The site posed a problem of mixed chemistry. A tryptophan and a valine offered nonpolar surface to bury, but nearby lay glutamine, glutamate and arginine side chains, which are costly to cover without polar partners. The target was an ANTAR domain-containing protein from Thiomonas, and the binder was a nanobody.

Target sequence: MISRLEAAQRVIAMARLGRKPTRDAARQTLDMIDLAENQLKRHSGSGVFDLSAARAAAAVLALDHLPNEATCIGAVRVLGWTISQLRENDPA

Starting nanobody, numbered sequentially rather than by an antibody scheme: QVQLQESGGGLVQPGGSLRLSCAASGTTRSRRSQGWYRQAPGKERELVASIFKSGKTPYAESVEGRFTISRDNVKNTLYLQMNSLKPEDTAMYYCRDYRNNSWGQGTQVTVSS

Modelled complex:
């Protein structure tokens, strides 16, 4: 899960800099965020992890557009916050 | 196992301050990554602030500049200093330990004129 969220974060960070992903990469980014959110809700319950800002940015990318800077910043922030929380969890 | 107990909530006027505490027991005194969440009636639980092992302390935009998260590793106690309180800060506040996915029972904060 963490590596998928990191990949999504990189795509959105590059979009903030004006680098539009390929259509496939944009779709994959949206799919990874949706999968992660559903899995997190199943294990931790609603509201504990909120990826809505990341999903919003990825949805714009999936429509072959660049999100505005504020949308990208919010997405990168919530992805980073979620990744940091997951790294503190000891799965072993 | 880690047990968490929140305290310090109460009724306060707008513009007031409160300091919440979260005492941890049943574990080591090592530095831990922890956070505060809140839940208002009829709303989803939301993340308010975190303090990570690295020392980074991110905040929700709605509380940035007004709330300060801190930790006393000797007392195994997490704090949330809440200043300039607003009616929309009214909620049950919970602490969470990220490593164990442990939650406290909550402490009520009510901001009312």
């Amino acid at each position: 899960m963490i590596s998928r969220l990191e990949a999504a974060q990189r795509v959105i960070a590059m979009a903030r800099l004006g680098r539009k992903p390929t259509r496939d990469a944009a779709r994959q980014t949206l799919d990874m965020i949706d999968l992660a959110e559903n899995q997190l809700k199943r294990h931790s319950g609603s509201g504990v992890f909120d990826l809505s800002a990341a999903r919003a940015a990825a949805a714009v990318l999936a429509l072959d557009h660049l999100p505005n800077e504020a949308t990208c910043i919010g997405a990168v922030r919530v992805l980073g916050w979620t990744i940091s929380q997951l790294r503190e969890n000891d799965p072993a | 196992q880690v047990q968490l107990q929140e305290s310090g909530g109460g009724l306060v006027q707008p513009g007031g301050s409160l300091r919440l505490s979260c005492a941890a027991s049943g574990t080591t005194r090592s530095r831990r990554s922890q956070g505060w969440y809140r839940q208002a009636p009829g709303k989803e639980r939301e993340l308010v602030a975190s303090i990570f092992k690295s020392g980074k302390t991110p905040y929700a935009e709605s509380v940035e500049g007004r709330f300060t998260i801190s930790r006393d590793n000797v007392k195994n106690t997490l704090y949330l200093q809440m200043n300039s309180l607003k009616p929309e800060d009214t909620a049950m506040y919970y602490c969470r330990d990220y490593r164990n996915n442990s939650w406290g029972q909550g402490t009520q904060v009510t901001v009312s004129s």

Every structure described here, and every gain or loss in binding, was estimated by computation rather than measured. The starting design was the first running best.

The first candidate changed arginine 32 to phenylalanine, lysine 53 to serine and tyrosine 98 to phenylalanine. The predicted call: far worse. Lys53 in CDR2 had rested against the target's Glu88, and Tyr98 in CDR3 against Gln85 and Glu88, while Arg32 in CDR1 had no lasting contact. No reliable binding pose emerged, so there were no new contacts to inspect.

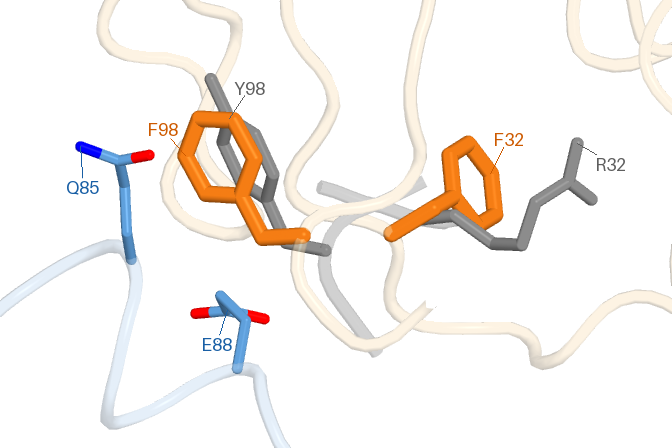
Phe98 and Phe32 overlaid on the earlier pose near the target's Gln85 and Glu88, with old side chains gray, new ones orange and target residues blue. The close-ups each come from a single predicted structure, whose polar contacts are dashed; only those that persist from model to model count as bonds in the text.

With phenylalanine 52 to tryptophan, proline 58 to leucine and arginine 96 to isoleucine, the next candidate was expected to bind far less tightly than the running best. Phe52 in CDR2 had lain across the target's helical Trp81, Ser84, Gln85 and Glu88, and Pro58 had touched Trp81. Isoleucine could not supply Arg96's hydrogen bond to Gln85, and the pose became uncertain.

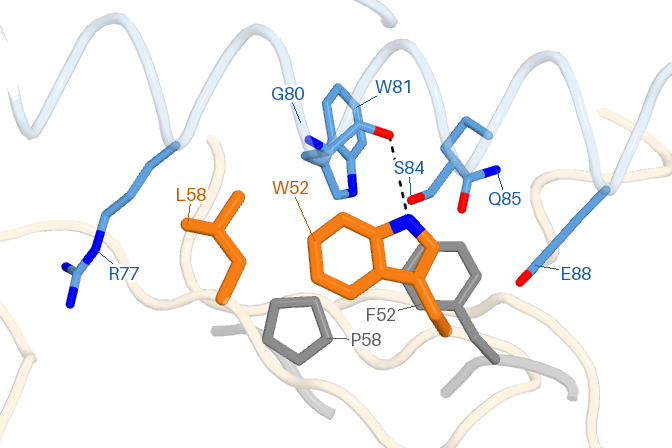
The substitutions to Trp52 and Leu58, with the target's Arg77, Trp81, Gln85 and Glu88.

For threonine 28 to isoleucine, phenylalanine 52 to leucine and tyrosine 98 to asparagine, there was reason to expect much weaker binding. Thr28 had made no stable contact, but the other substitutions removed both rings lying against the target's Gln85 and Glu88. That may explain why no convincing pose was found.

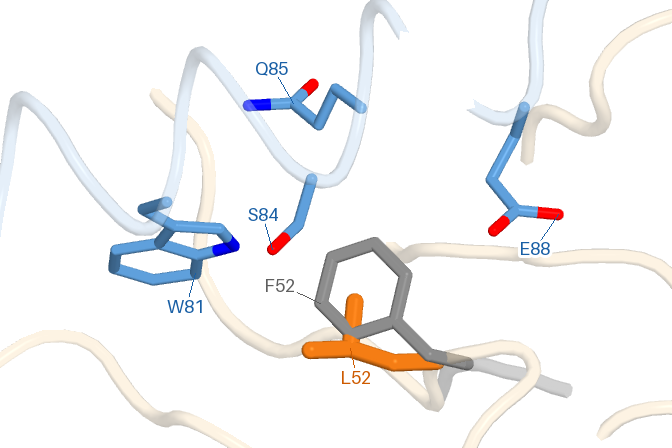
Leu52 superimposed on the earlier pose, beside the target's Trp81, Ser84, Gln85 and Glu88.

Phenylalanine 52 to tryptophan and proline 58 to leucine then came with tyrosine 98 to phenylalanine. The computed verdict: far worse. Keeping Arg96 did not secure a pose, which cast suspicion on the recurring pair, both neighbours of the target's Trp81.

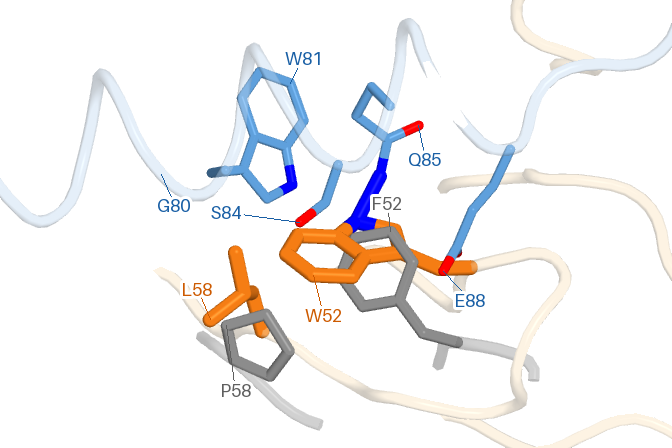
Trp52 and Leu58 in place of phenylalanine and proline, near the target's Trp81, Ser84 and Glu88.

The candidate carrying only lysine 53 to serine and tyrosine 98 to phenylalanine was predicted to bind much less tightly. It removed a positive charge and a hydroxyl from residues touching the target's Glu88. The pose was again unresolved, so the first candidate's result had not required Phe32.

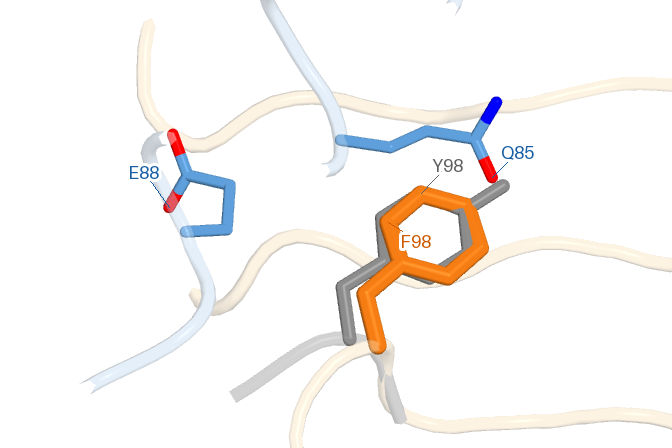
Phe98 laid over the earlier pose, next to the target's Gln85 and Glu88.

Arginine 29 to leucine, arginine 32 to tyrosine and phenylalanine 52 to leucine were expected to weaken binding greatly. No dependable pose remained. Neither arginine had engaged the target consistently, making the loss of the Phe52 ring the likelier cause.

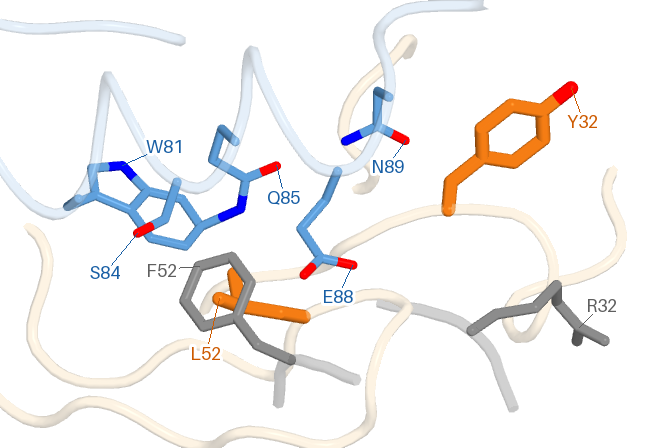
The substitutions to Leu52 and Tyr32, with the target's Trp81, Gln85, Glu88 and Asn89.

Next came lysine 53 to asparagine, arginine 96 to phenylalanine and asparagine 101 to serine. The predicted call: worse. In the running best, these residues had respectively touched the target's Glu88, hydrogen-bonded to Gln85 and grazed Asn89. Without a trustworthy new pose, their effects could not be separated.

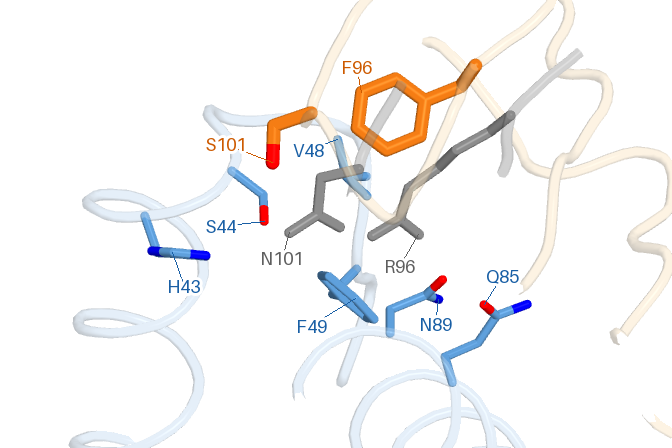
Phe96 and Ser101 replacing arginine and asparagine, near the target's Ser44, Val48, Gln85 and Asn89.

The candidate combining arginine 32 to phenylalanine, proline 58 to phenylalanine and tyrosine 98 to phenylalanine was predicted to bind more tightly, and became the running best. Phe58 reached the target's Arg77 as well as Trp81. In a shifted pose, Phe98 left Glu88 and lay against Val48, Trp81 and Gln85, a more nonpolar setting suited to a ring without a hydroxyl. Phe32 made no lasting contact.

The target's Gln85 traded hydrogen bonds from the binder's Tyr37 and Arg96 for one from Ser33, while Arg96 settled against the target's Val48. Since Phe32 and Phe98 had both appeared in the first candidate, Phe58 plausibly mattered, though it was never tested alone.

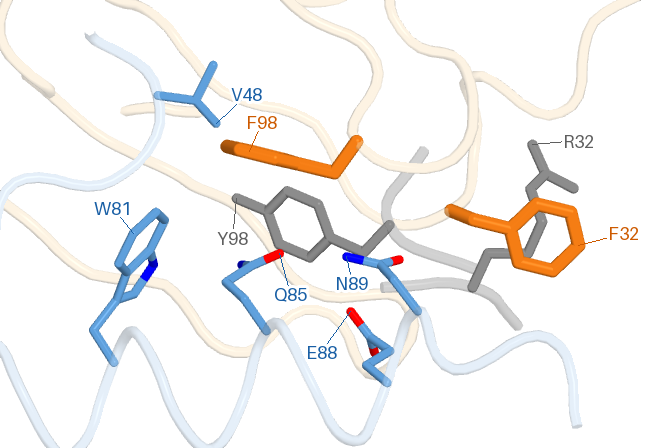
The substitutions to Phe98 and Phe32, with the target's Val48, Trp81, Gln85, Glu88 and Asn89.

With phenylalanine 52 to leucine, serine 54 to threonine and phenylalanine 58 to tyrosine, there was reason to expect far weaker binding. Ser54 had only brushed the target's Glu88, but both phenylalanines had met Trp81. Altering them together perhaps undid that packing, and no firm pose was obtained.

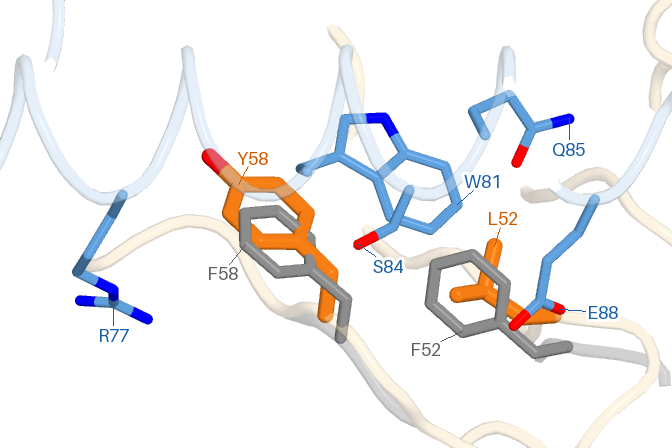
Leu52 and Tyr58 replacing phenylalanines near the target's Arg77, Trp81 and Gln85.

Serine 33 to leucine and tyrosine 59 to asparagine followed. The computed call: far worse, with no settled pose. Leucine could not reproduce Ser33's hydrogen bond to the target's Gln85. Tyr59 had bonded to Arg77 through its backbone, which asparagine retained, so its role was less clear.

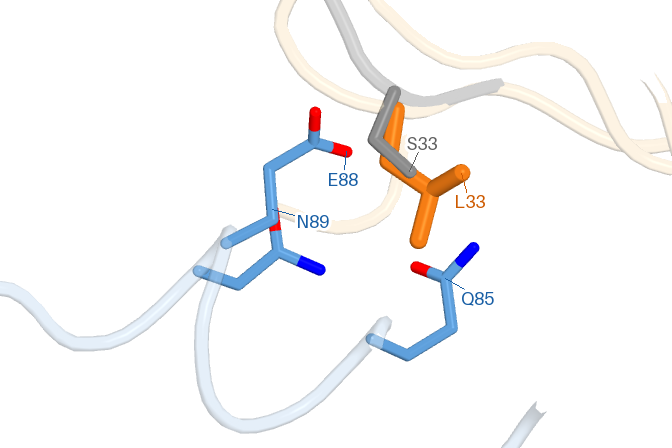
Leu33 overlaid on the earlier pose, by the target's Gln85, Glu88 and Asn89.

The candidate with serine 50 to tyrosine, phenylalanine 52 to glutamate and phenylalanine 58 to valine was expected to bind far less tightly. All three original residues had contacted the target's Trp81, and Ser50 had hydrogen-bonded to it. The pose became unreliable, possibly through crowding, lost aromatic surface or repulsion from the target's Glu88.

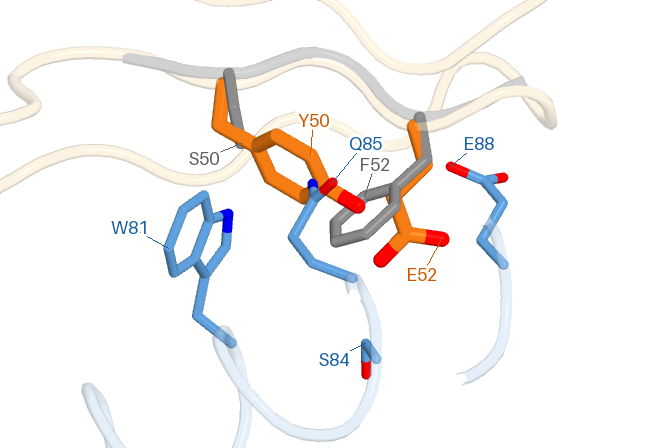
Tyr50 and Glu52 superimposed on the earlier pose, with the target's Trp81, Ser84, Gln85 and Glu88.

Phenylalanine 58 to tyrosine and phenylalanine 98 to tyrosine were predicted to make binding much weaker. Each merely added a hydroxyl to a ring beside the target's Trp81, yet no credible pose survived. The starting pose had accommodated Tyr98, but the shifted one may have lacked room or a partner for either hydroxyl.

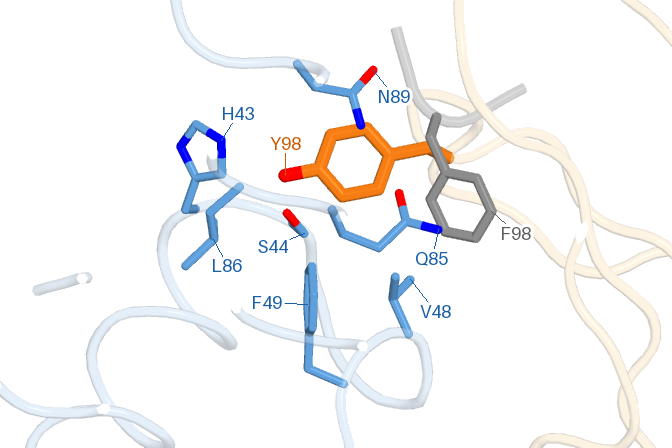
The substitution to Tyr98, near the target's Val48, Phe49, Gln85 and Asn89.

Serine 50 to glutamine was then paired with phenylalanine 52 to leucine. The modelled verdict: far worse. The pose was undetermined, perhaps because a longer side chain and a missing ring disturbed the close fit both residues had made with the target's Trp81.

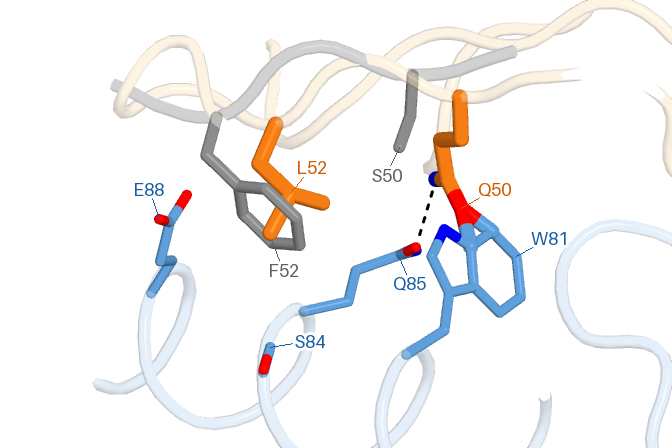
Leu52 and Gln50 replacing phenylalanine and serine, by the target's Trp81, Ser84, Gln85 and Glu88.

The candidate with threonine 28 to isoleucine, lysine 53 to serine and arginine 96 to phenylalanine was expected to bind more tightly, and became the running best. Ser53 kept lysine's backbone hydrogen bond to the target's Glu88 and added one from its hydroxyl. Phe96 took over arginine's contact with Val48, a better chemical match, while Ile28 had no regular partner. Ser53 and Phe96 had each appeared in lower-ranked candidates before the pose shifted, suggesting that context mattered.

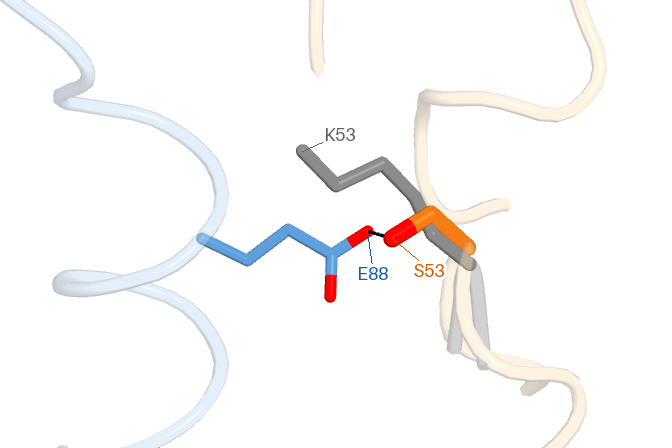
The substitution to Ser53, beside the target's Glu88.

For arginine 29 to leucine and glutamine 34 to serine, the expectation was stronger binding, and both were carried forward. Neither CDR1 position held a lasting contact before or after, so any effect was presumably indirect. Elsewhere, the binder's Ser50 gained a hydrogen bond to the target's Gln85, and Asn101 bonded to Ser44 and the His43 backbone.

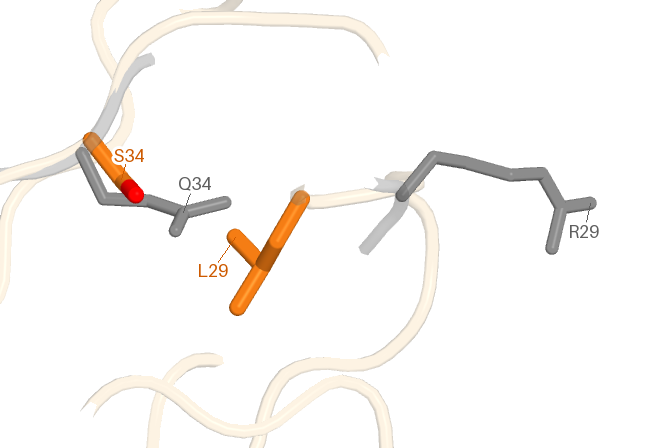
The substitutions to Leu29 and Ser34, with no target residue near enough to draw.

Serine 50 to arginine came with phenylalanine 96 to threonine. The predicted call: far worse, without a clear pose. Arginine was probably too long for the place where serine bonded to the target's Trp81 and Gln85, and threonine offered Val48 less nonpolar surface.

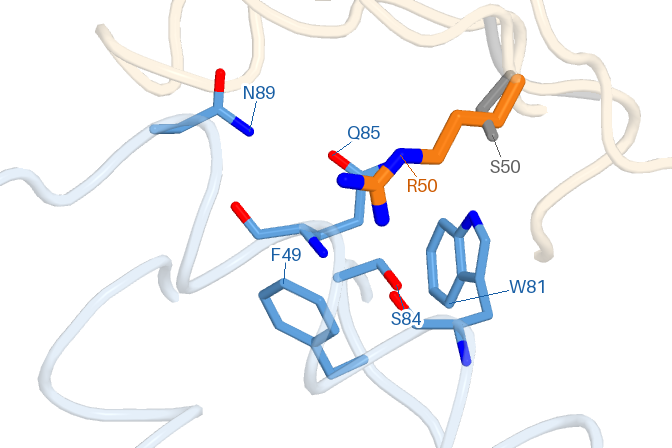
Arg50 laid over the earlier pose, among the target's Phe49, Trp81, Gln85 and Asn89.

The candidate with phenylalanine 58 to leucine, phenylalanine 96 to leucine and phenylalanine 98 to tyrosine was predicted to bind far less tightly. Together these rings had covered the target's Val48, Phe49, Arg77, Trp81, Gln85 and Asn89. No secure pose remained, suggesting that shape mattered as well as hydrophobicity.

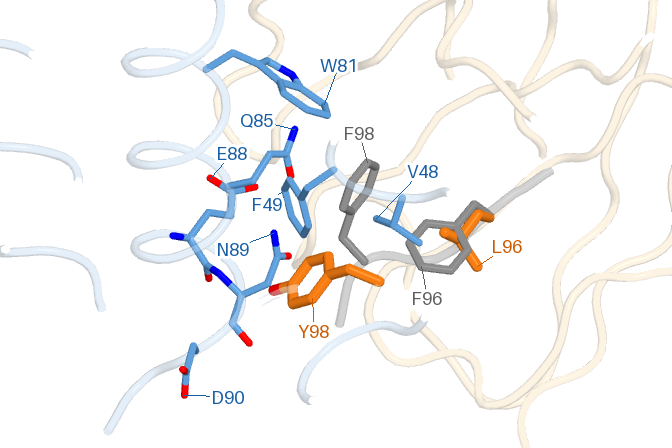
Tyr98 and Leu96 overlaid on the earlier pose, near the target's Val48, Phe49, Trp81 and Gln85.

The best design overall was the one completed by Leu29 and Ser34, which also carried Ile28, Phe32, Ser53, Phe58, Phe96 and Phe98. It had a confidently modelled interface and was predicted to bind far better than the start.

Final sequence: QVQLQESGGGLVQPGGSLRLSCAASGTILSRFSSGWYRQAPGKERELVASIFSSGKTFYAESVEGRFTISRDNVKNTLYLQMNSLKPEDTAMYYCFDFRNNSWGQGTQVTVSS

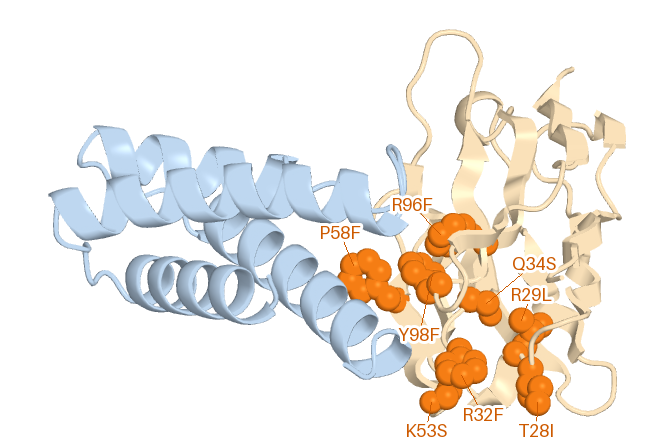
The final complex, with the target pale blue, the binder pale orange and the side chains that differ from the start as orange spheres.

The predictions favored phenylalanines at binder positions 52, 58 and 98 around the target's Trp81, and another at 96 against Val48, supported by framework Leu47, Tyr37 and Trp103. They favored small hydrogen-bonding serines at 33, 50 and 53, which among them engaged the target's Trp81, Gln85, Glu88 and Asn89. At the edges, the binder's Asn101 met the target's Ser44, and Glu64 formed a salt bridge with Arg77.

They disfavored replacing Phe52, enlarging Ser33 or Ser50, and exchanging the other interface phenylalanines for tyrosine or smaller residues. Because substitutions always came in groups, these preferences described combinations more securely than single positions.